# Shaping a minibinder against a peptidase M24 domain

An arginine sits on a strand of our target, a peptidase M24 domain-containing protein from Alphaproteobacteria, with hydrophobic side chains nearby. An 80-residue minibinder starts out with a helix beside that arginine and a short strand along the target's backbone.

Target: MKWQKIVKIAPEIEYMRAAEKIATAMHQRVIEVLRPGVKQSEVVAEIYDTATRGVDGIWGDYSAAVPMIGAGIDASAPRLTWSDRELRSGGSIFFELASVHKLYHYPLSRTFYLGKPDQKFADAEKVVLEGMGAGLKKALPGNVCEDVAQSYYGVIERHGQRKPSRTGYSIGLAYPPDWGENSASCDRTESRLGMTFHFMSGLWFGDWATEITESILIRDGQSAWRTRVN

Starting binder: GIRLSKSMRDVALAIIEAGRANGLSDDDIKIDLRSQLLSYVYIPDPDEEDDDEVEDKGINARLVTPENLNAVIDELLREV

Co-folded model of the target and the binder:
């Protein structure tokens, strides 16, 4: 059963924690090379180098998910990958990445700003982070996935923003069919100790976006913002 | 020191507290902090004027950059 596979045992959690270090290193490499005028493909080459070499003796495995970059008009297009277009100052750029270790995936999306951001970008990011915090407080054993999503949506809507169509999906082993489009409604699924999820949060506004996501582990007696696998 | 918005700082402090409650080392907690603070990183444009007297329109004086990211992480860990 698909849902039984999302409960992880300790060795699987250790593989996902190793993948987390790679995912963070991939984004760290992005901020080291990202500048006005760099091509998207050039940044992706650095991402793949880091994703494969890994970090701290933890090597990267083959990923079922390719890097996706959302910048300017591409931020809302149904794009799956990248291009050779140059990145420009004056906007947000999100990187939807996933690292892999021992076939265990760690998805992690972050949004960066080239140049000094307008207040609207800061406001949107604050709403997304506040919404995620509210959602993660519900990511406890015994709550259903709908409780997590509705808490997140409540914050988004209170700030006058449009509710996104996706909230999250289970993660772990590489390559479920439709995993990139399976925003699996876990509406009535009960959260249980050892489950791992990817919480997709963000706001998308046609020609710009902020996408900030977390991979989380359901822990006993825990509040929001638990670490490793967040 | 470097200042963060109140909501970002509250999240970062919550991450540190959770990590310590789960028995994580400071080195492992730094990974989680880096991951979170990457949400707020601003990439300077070398052609853009860097005028501290310009009206604060965004993340304000607490801009996290690639250059100051490690210092921000270390400062947050010292607060807890």
């Amino acid at each position: 059963m698909k849902w039984q596979k999302i409960v992880k045992i300790a060795p699987e959690i250790e593989y996902m924690r190793a993948a987390e270090k790679i995912a963070t290193a991939m984004h760290q490499r992005v901020i080291e090379v990202l500048r006005p005028g760099v091509k998207q493909s050039e940044v992706v080459a650095e991402i793949y180098d880091t994703a494969t070499r890994g970090v701290d003796g933890i090597w990267g495995d083959y990923s079922a998910a390719v890097p996706m970059i959302g910048a300017g008009i591409d931020a809302s297009a149904p794009r799956l990958t990248w291009s050779d277009r140059e990145l420009r100052s004056g906007g947000s750029i999100f990187f939807e990445l996933a690292s892999v270790h021992k076939l265990y995936h760690y998805p992690l999306s972050r949004t960066f700003y080239l140049g000094k951001p307008d207040q609207k970008f800061a406001d949107a990011e604050k709403v997304v982070l506040e919404g995620m915090g509210a959602g993660l407080k519900k990511a406890l054993p015994g709550n259903v996935c709908e409780d997590v999503a509705q808490s997140y949506y409540g914050v988004i809507e209170r700030h006058g923003q449009r509710k996104p169509s996706r909230t999250g999906y289970s993660i772990g082993l590489a390559y479920p069919p439709d995993w990139g489009e399976n925003s699996a409604s876990c509406d009535r699924t009960e959260s249980r100790l050892g489950m791992t999820f990817h919480f997709m949060s963000g706001l998308w506004f046609g020609d710009w976006a902020t996408e900030i996501t977390e991979s989380i582990l359901i822990r006993d007696g825990q509040s929001a913002w638990r670490t490793r696998v967040n | 020191g470097i200042r963060l918005s109140k909501s970002m700082r509250d999240v970062a402090l919550a991450i540190i507290e959770a990590g310590r409650a789960n028995g994580l080392s400071d080195d492992d907690i730094k990974i989680d902090l880096r991951s979170q603070l990457l949400s707020y990183v601003y990439i300077p444009d070398p052609d853009e004027e860097d005028d501290d007297e310009v009206e604060d329109k965004g993340i304000n004086a607490r801009l996290v950059t690639p250059e100051n990211l490690n210092a921000v992480i270390d400062e947050l860990l010292r607060e807890v």

Every structure and outcome we discuss is computed, not measured. Each candidate makes a substitution in the binder and faces the incumbent, the best design so far.

## 1. L24F

We begin in a binder loop, where L24 rests against target R228. With phenylalanine, computed binding goes down sharply. No dependable pose emerges, so we can only suspect that the ring is too bulky here.

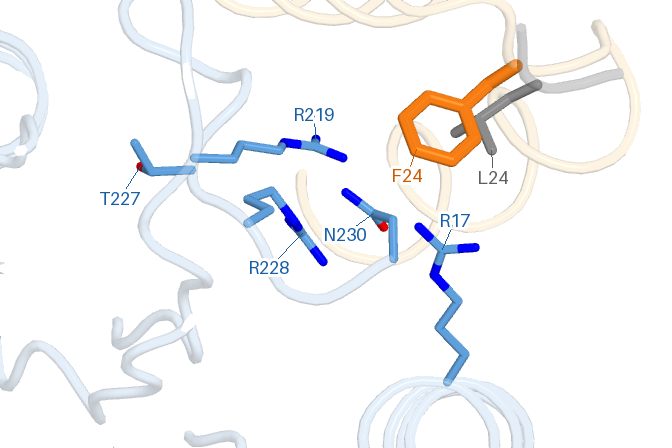
L24F near target R228, with the old side chain gray, the new one orange and target residues blue. Only one of the repeated predictions is pictured each time, with dashes for its possible hydrogen bonds; a bond that most other predictions lack is treated as absent in the text.

## 2. D28Y

D28, in the binder's second helix, forms salt bridges with target K21 and R228. Tyrosine greatly reduces predicted binding and leaves the placement uncertain. Removing a negative charge from between two positive ones is the likely cost.

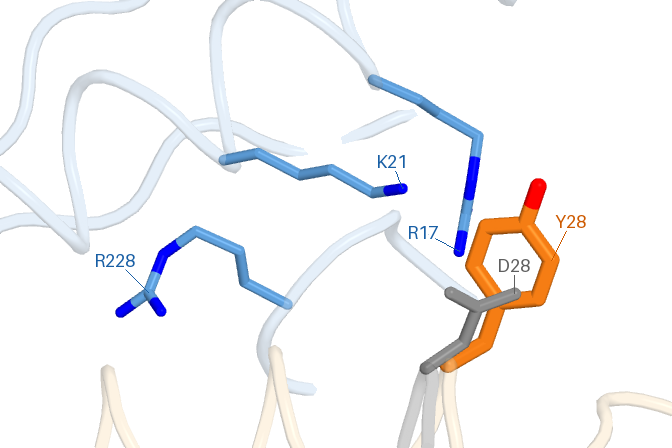
D28Y with target R17, K21 and R228.

## 3. S39D

The binder's loop residue S39 hydrogen-bonds to target R110 and touches target I212. Aspartate sends computed binding far down, with no reliable pose. A carboxylate can pair with arginine, but here it may sit badly against the hydrophobic isoleucine.

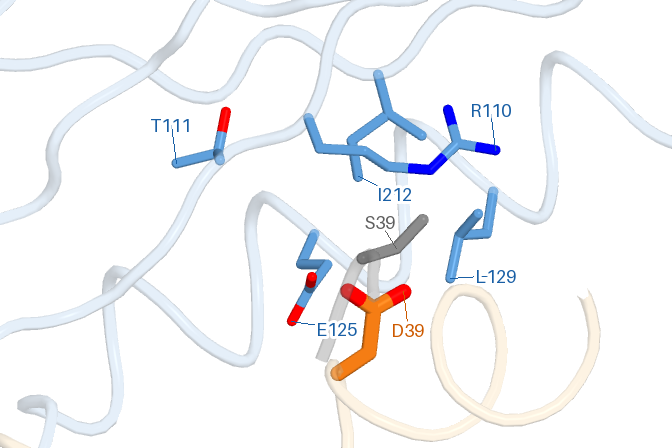
S39D laid onto the earlier pose, near target R110 and I212.

## 4. Q36I

Q36, on the binder's second helix, only grazes target R110, L129 and E214. Predicted binding is reduced. Isoleucine gains no real packing, and binder S39 loses its hydrogen bond to R110, perhaps because the branched side chain disturbs its neighbors.

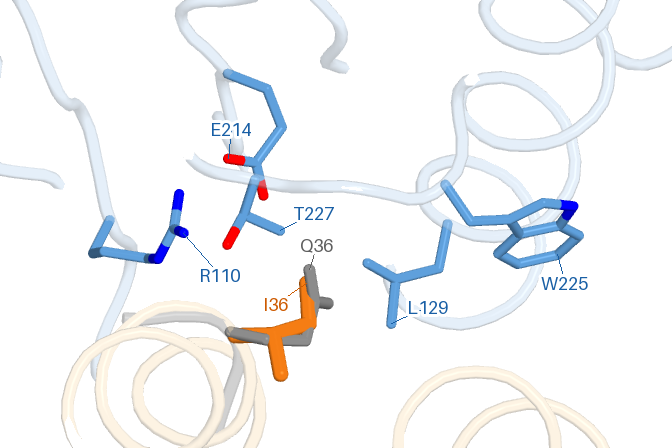
Q36I with target R110, L129 and E214.

## 5. I15M

In the binder's first helix, I15 brushes target W225. Methionine brings a steep fall in computed binding and no trustworthy pose. So faint an original contact does not explain the result.

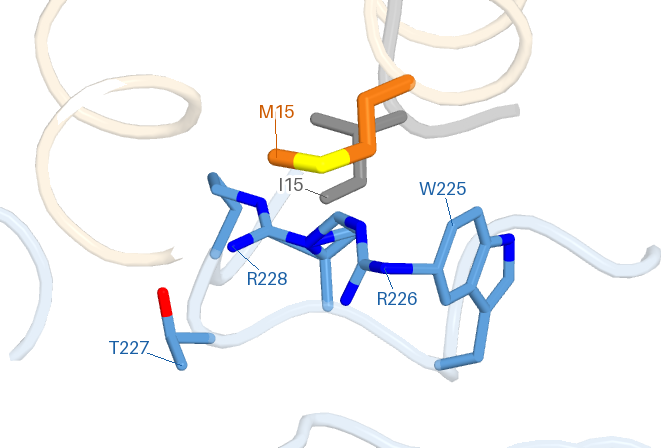
I15M near target W225 and R228.

## 6. S35N

Back on the second helix, binder S35 hydrogen-bonds to target R110 through both side chain and backbone. Computed binding goes down. Asparagine keeps the backbone bond, but its side chain bonds to target T24 instead and leans on target R226. The smaller serine probably fits this spot better.

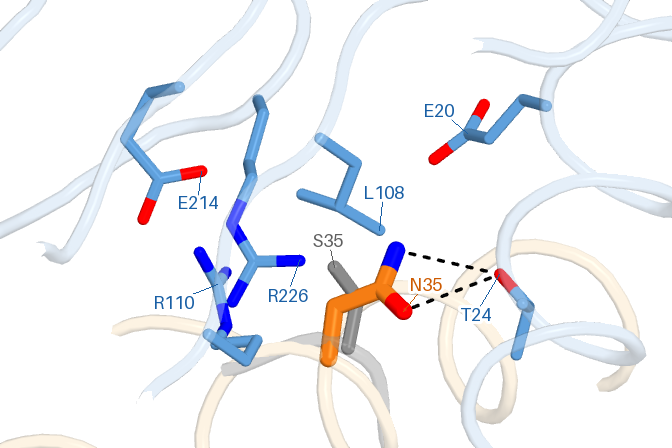
S35N with target T24, R110 and R226.

## 7. L69F

L69, in the binder's third helix, lies just within reach of target Q28 and I31. Predicted binding is much reduced. The ring packs against both, but binder R34 and S39 lose their hydrogen bonds to target Q28 and R110. Added bulk may be displacing the neighboring helix.

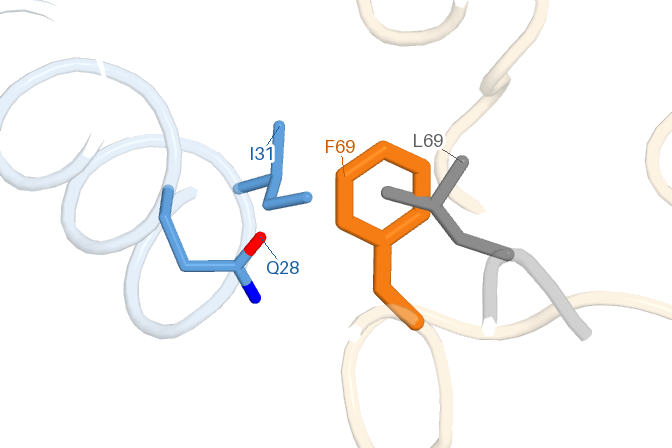
L69F with target Q28 and I31.

## 8. I43L

Now to the binder's strand. I43 nestles among target I31, L34 and L114, while its backbone pairs with target Y113 and G115. Leucine lowers computed binding drastically, and the pose becomes uncertain. These residues are isomers, which points to shape: isoleucine branches next to the backbone, as strands tend to prefer.

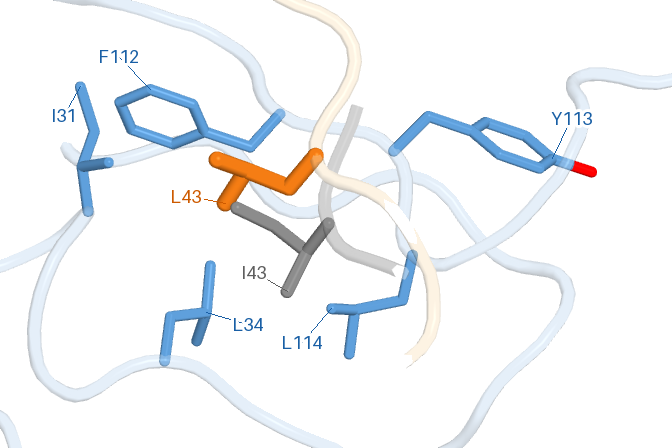
I43L with target I31, L34 and L114.

## 9. I43E

Here glutamate replaces the same isoleucine, facing target I31, L34 and L114. Predicted binding is severely reduced, without a credible pose. Burying a charge among those hydrocarbon side chains would presumably be expensive.

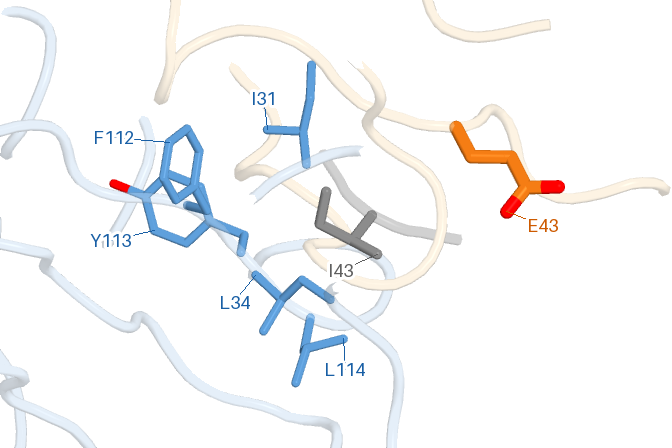
I43E laid onto the earlier pose, near target I31, L34 and L114.

## 10. P66M

P66, in the binder's third helix, packs against target I31. Computed binding goes up substantially, and this candidate becomes the incumbent.

Methionine itself merely skims target Q28. Elsewhere, binder V41 meets target F112, binder L38 trades F112 for Q28, and binder D56 forms a salt bridge with target K126. Hydrogen bonds from binder R34 to Q28 and from the S35 side chain to target R110 disappear. Removing the rigid proline may let the binder settle differently.

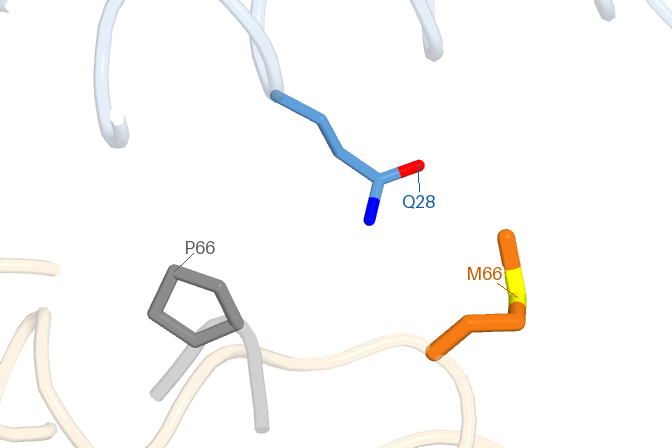
P66M near target Q28, with the old binder laid onto the new pose.

## 11. M66D

Aspartate now replaces that methionine, which hardly reaches target Q28. Predicted binding is improved, so we carry D66 forward.

The carboxylate hydrogen-bonds to Q28, a plausible advantage beside an amide. In the binder's first helix, S7 and V11 now contact target L129, and V11 also meets target M132, although binder D56 loses its salt bridge.

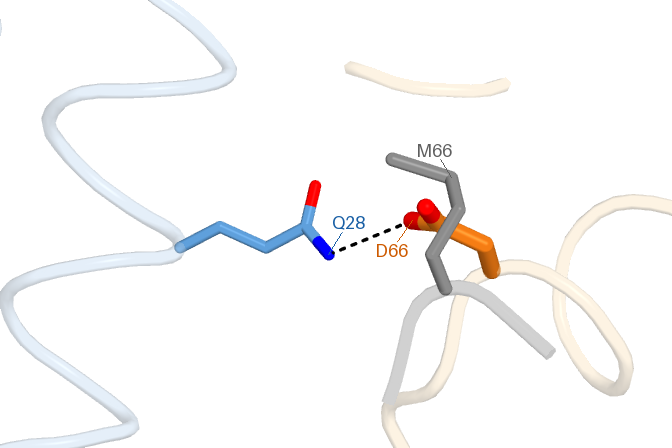
M66D with target Q28.

## 12. L38A

L38, on the binder's second helix, lies against target H27, Q28, I31 and R110. With alanine, computed binding plunges and no convincing pose remains. A methyl group probably leaves too much of this space empty.

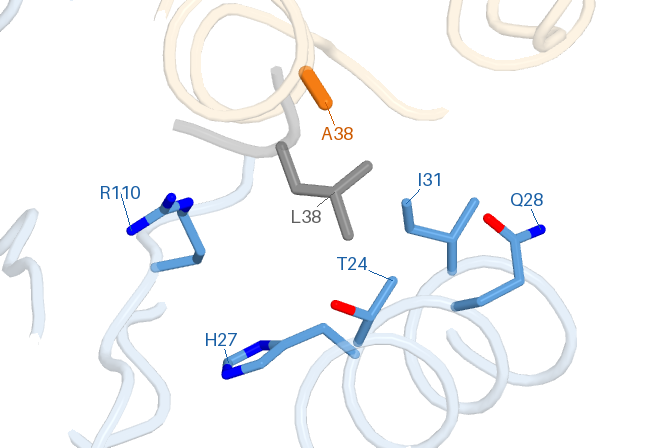
L38A with target H27, Q28, I31 and R110.

## 13. I43A

We return to binder I43, still packed against target I31, L34 and L114. Alanine reduces predicted binding. Backbone pairing with target Y113 and G115 survives, but the side-chain packing is gone. Together with leucine and glutamate, tested on the starting design, this suggests that isoleucine supplies a well-shaped hydrophobic filling.

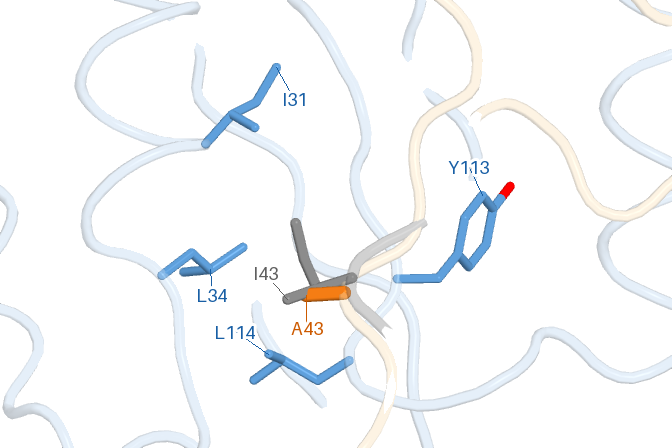
I43A with target I31, L34, Y113 and L114.

## 14. L38P

This candidate puts proline at binder L38, the contact for target H27, Q28, I31 and R110. Computed binding drops a long way, and the pose is unreliable. Proline lacks leucine's reach and a backbone amide hydrogen, so both packing and helix may suffer.

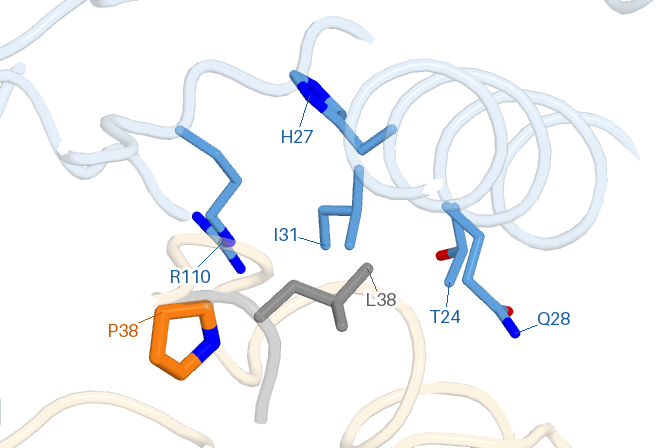
L38P laid onto the earlier pose, near target H27, Q28, I31 and R110.

## 15. L38I

Isoleucine takes the place of the same leucine, among target H27, Q28, I31 and R110. Predicted binding is reduced. The new side chain exchanges H27 for target F112, the binder shifts, and its S7 and V11 lose their contacts around target L129. As alanine and proline also suggest, leucine's size and shape seem to matter.

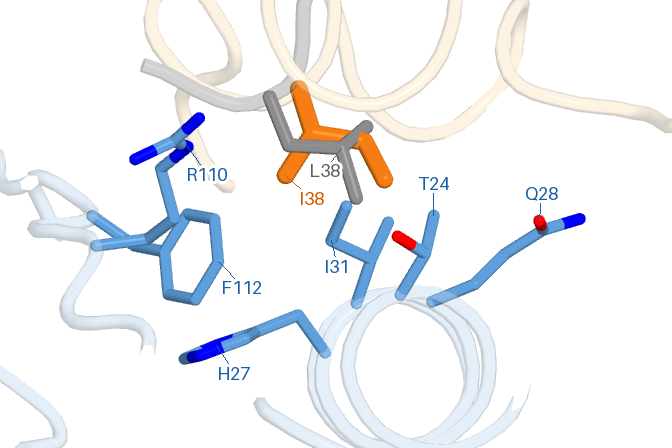
L38I with target H27, I31, R110 and F112.

## 16. L69R

In the incumbent, binder L69 makes only glancing contact with target Q28. Arginine takes computed binding down steeply. It hydrogen-bonds to Q28, but binder R34 and L38 lose their own contacts with that glutamine. Like phenylalanine, a larger residue here appears to crowd the interface.

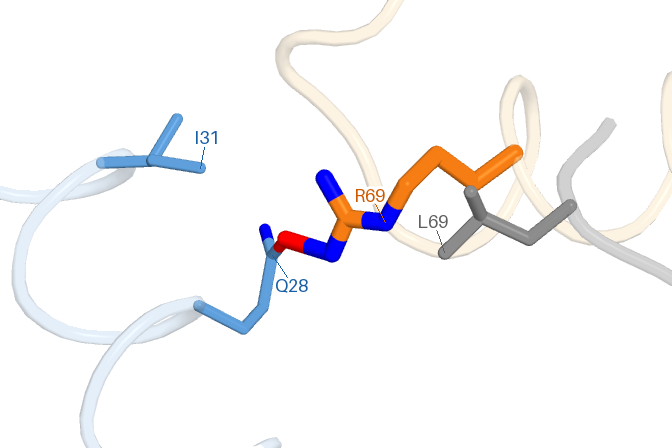
L69R with target Q28 and I31.

## 17. D32Y

D32, on the binder's second helix, now forms a salt bridge with target R17, close to the like-charged target E20. Predicted binding is greatly reduced. Tyrosine packs against target W225, the binder moves, and its S7 and V11 let go of target L129. The salt bridge seems worth more than relief from the nearby repulsion.

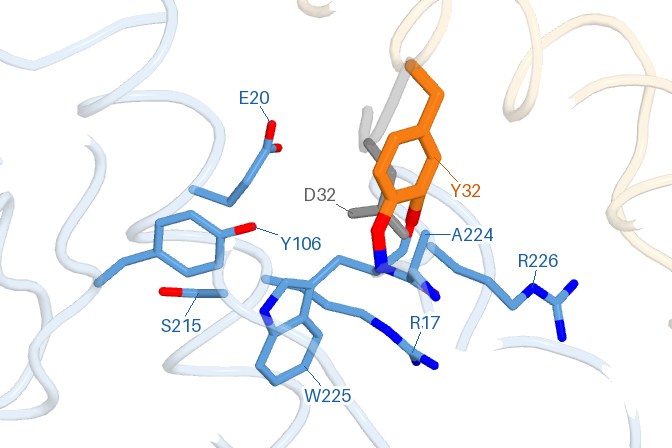
D32Y with target R17, E20 and W225.

## 18. A61L

A61, in a binder loop, lightly touches target I31. Computed binding goes down heavily. Leucine does pack against I31, but binder R34 and S35 lose contact with target T24, and S35 bonds to target R110 in place of E20. The extra volume may push the second helix out of position.

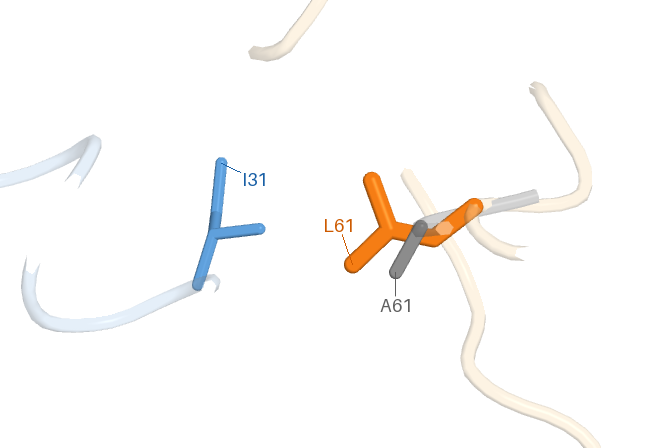
A61L with target I31.

## What this target wants

The best design is candidate 11, which differs from the start only by P66D. Its predicted binding is much improved, and its modelled interface is confident.

Final binder: GIRLSKSMRDVALAIIEAGRANGLSDDDIKIDLRSQLLSYVYIPDPDEEDDDEVEDKGINARLVTDENLNAVIDELLREV

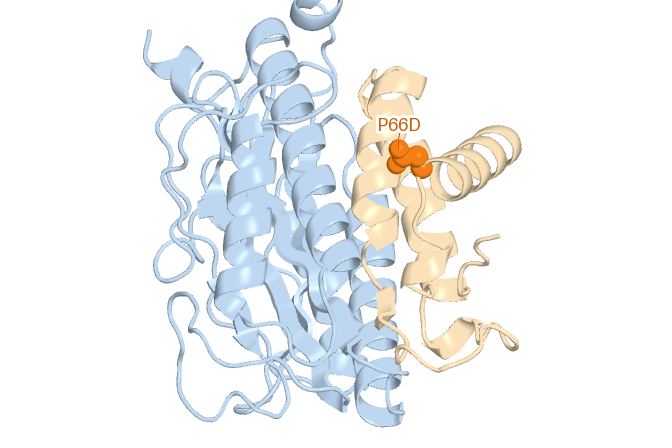
The final complex, with the target pale blue, the binder pale orange and the side chain changed by P66D as orange spheres.

The predictions favor a precisely shaped hydrophobic center. Binder position 43 wants isoleucine against target I31, L34 and L114, on a strand paired with the target's backbone. Position 38 wants leucine between target H27, Q28, I31 and R110. Swapping either for its isomer reduces computed binding.

Around that center, they favor short polar side chains: serine at binder positions 35 and 39, aspartate at 32 facing target R17, and aspartate at 66 facing target Q28. Binder L24, D28, I15 and Q36 are also best kept, though each is tested only once, on the starting design.

They argue against proline at binder positions 38 and 66, negative charge at 39 and 43, aromatic rings in place of the aspartates at 28 and 32, and extra bulk at 61 and 69, where a new contact comes at the expense of existing ones.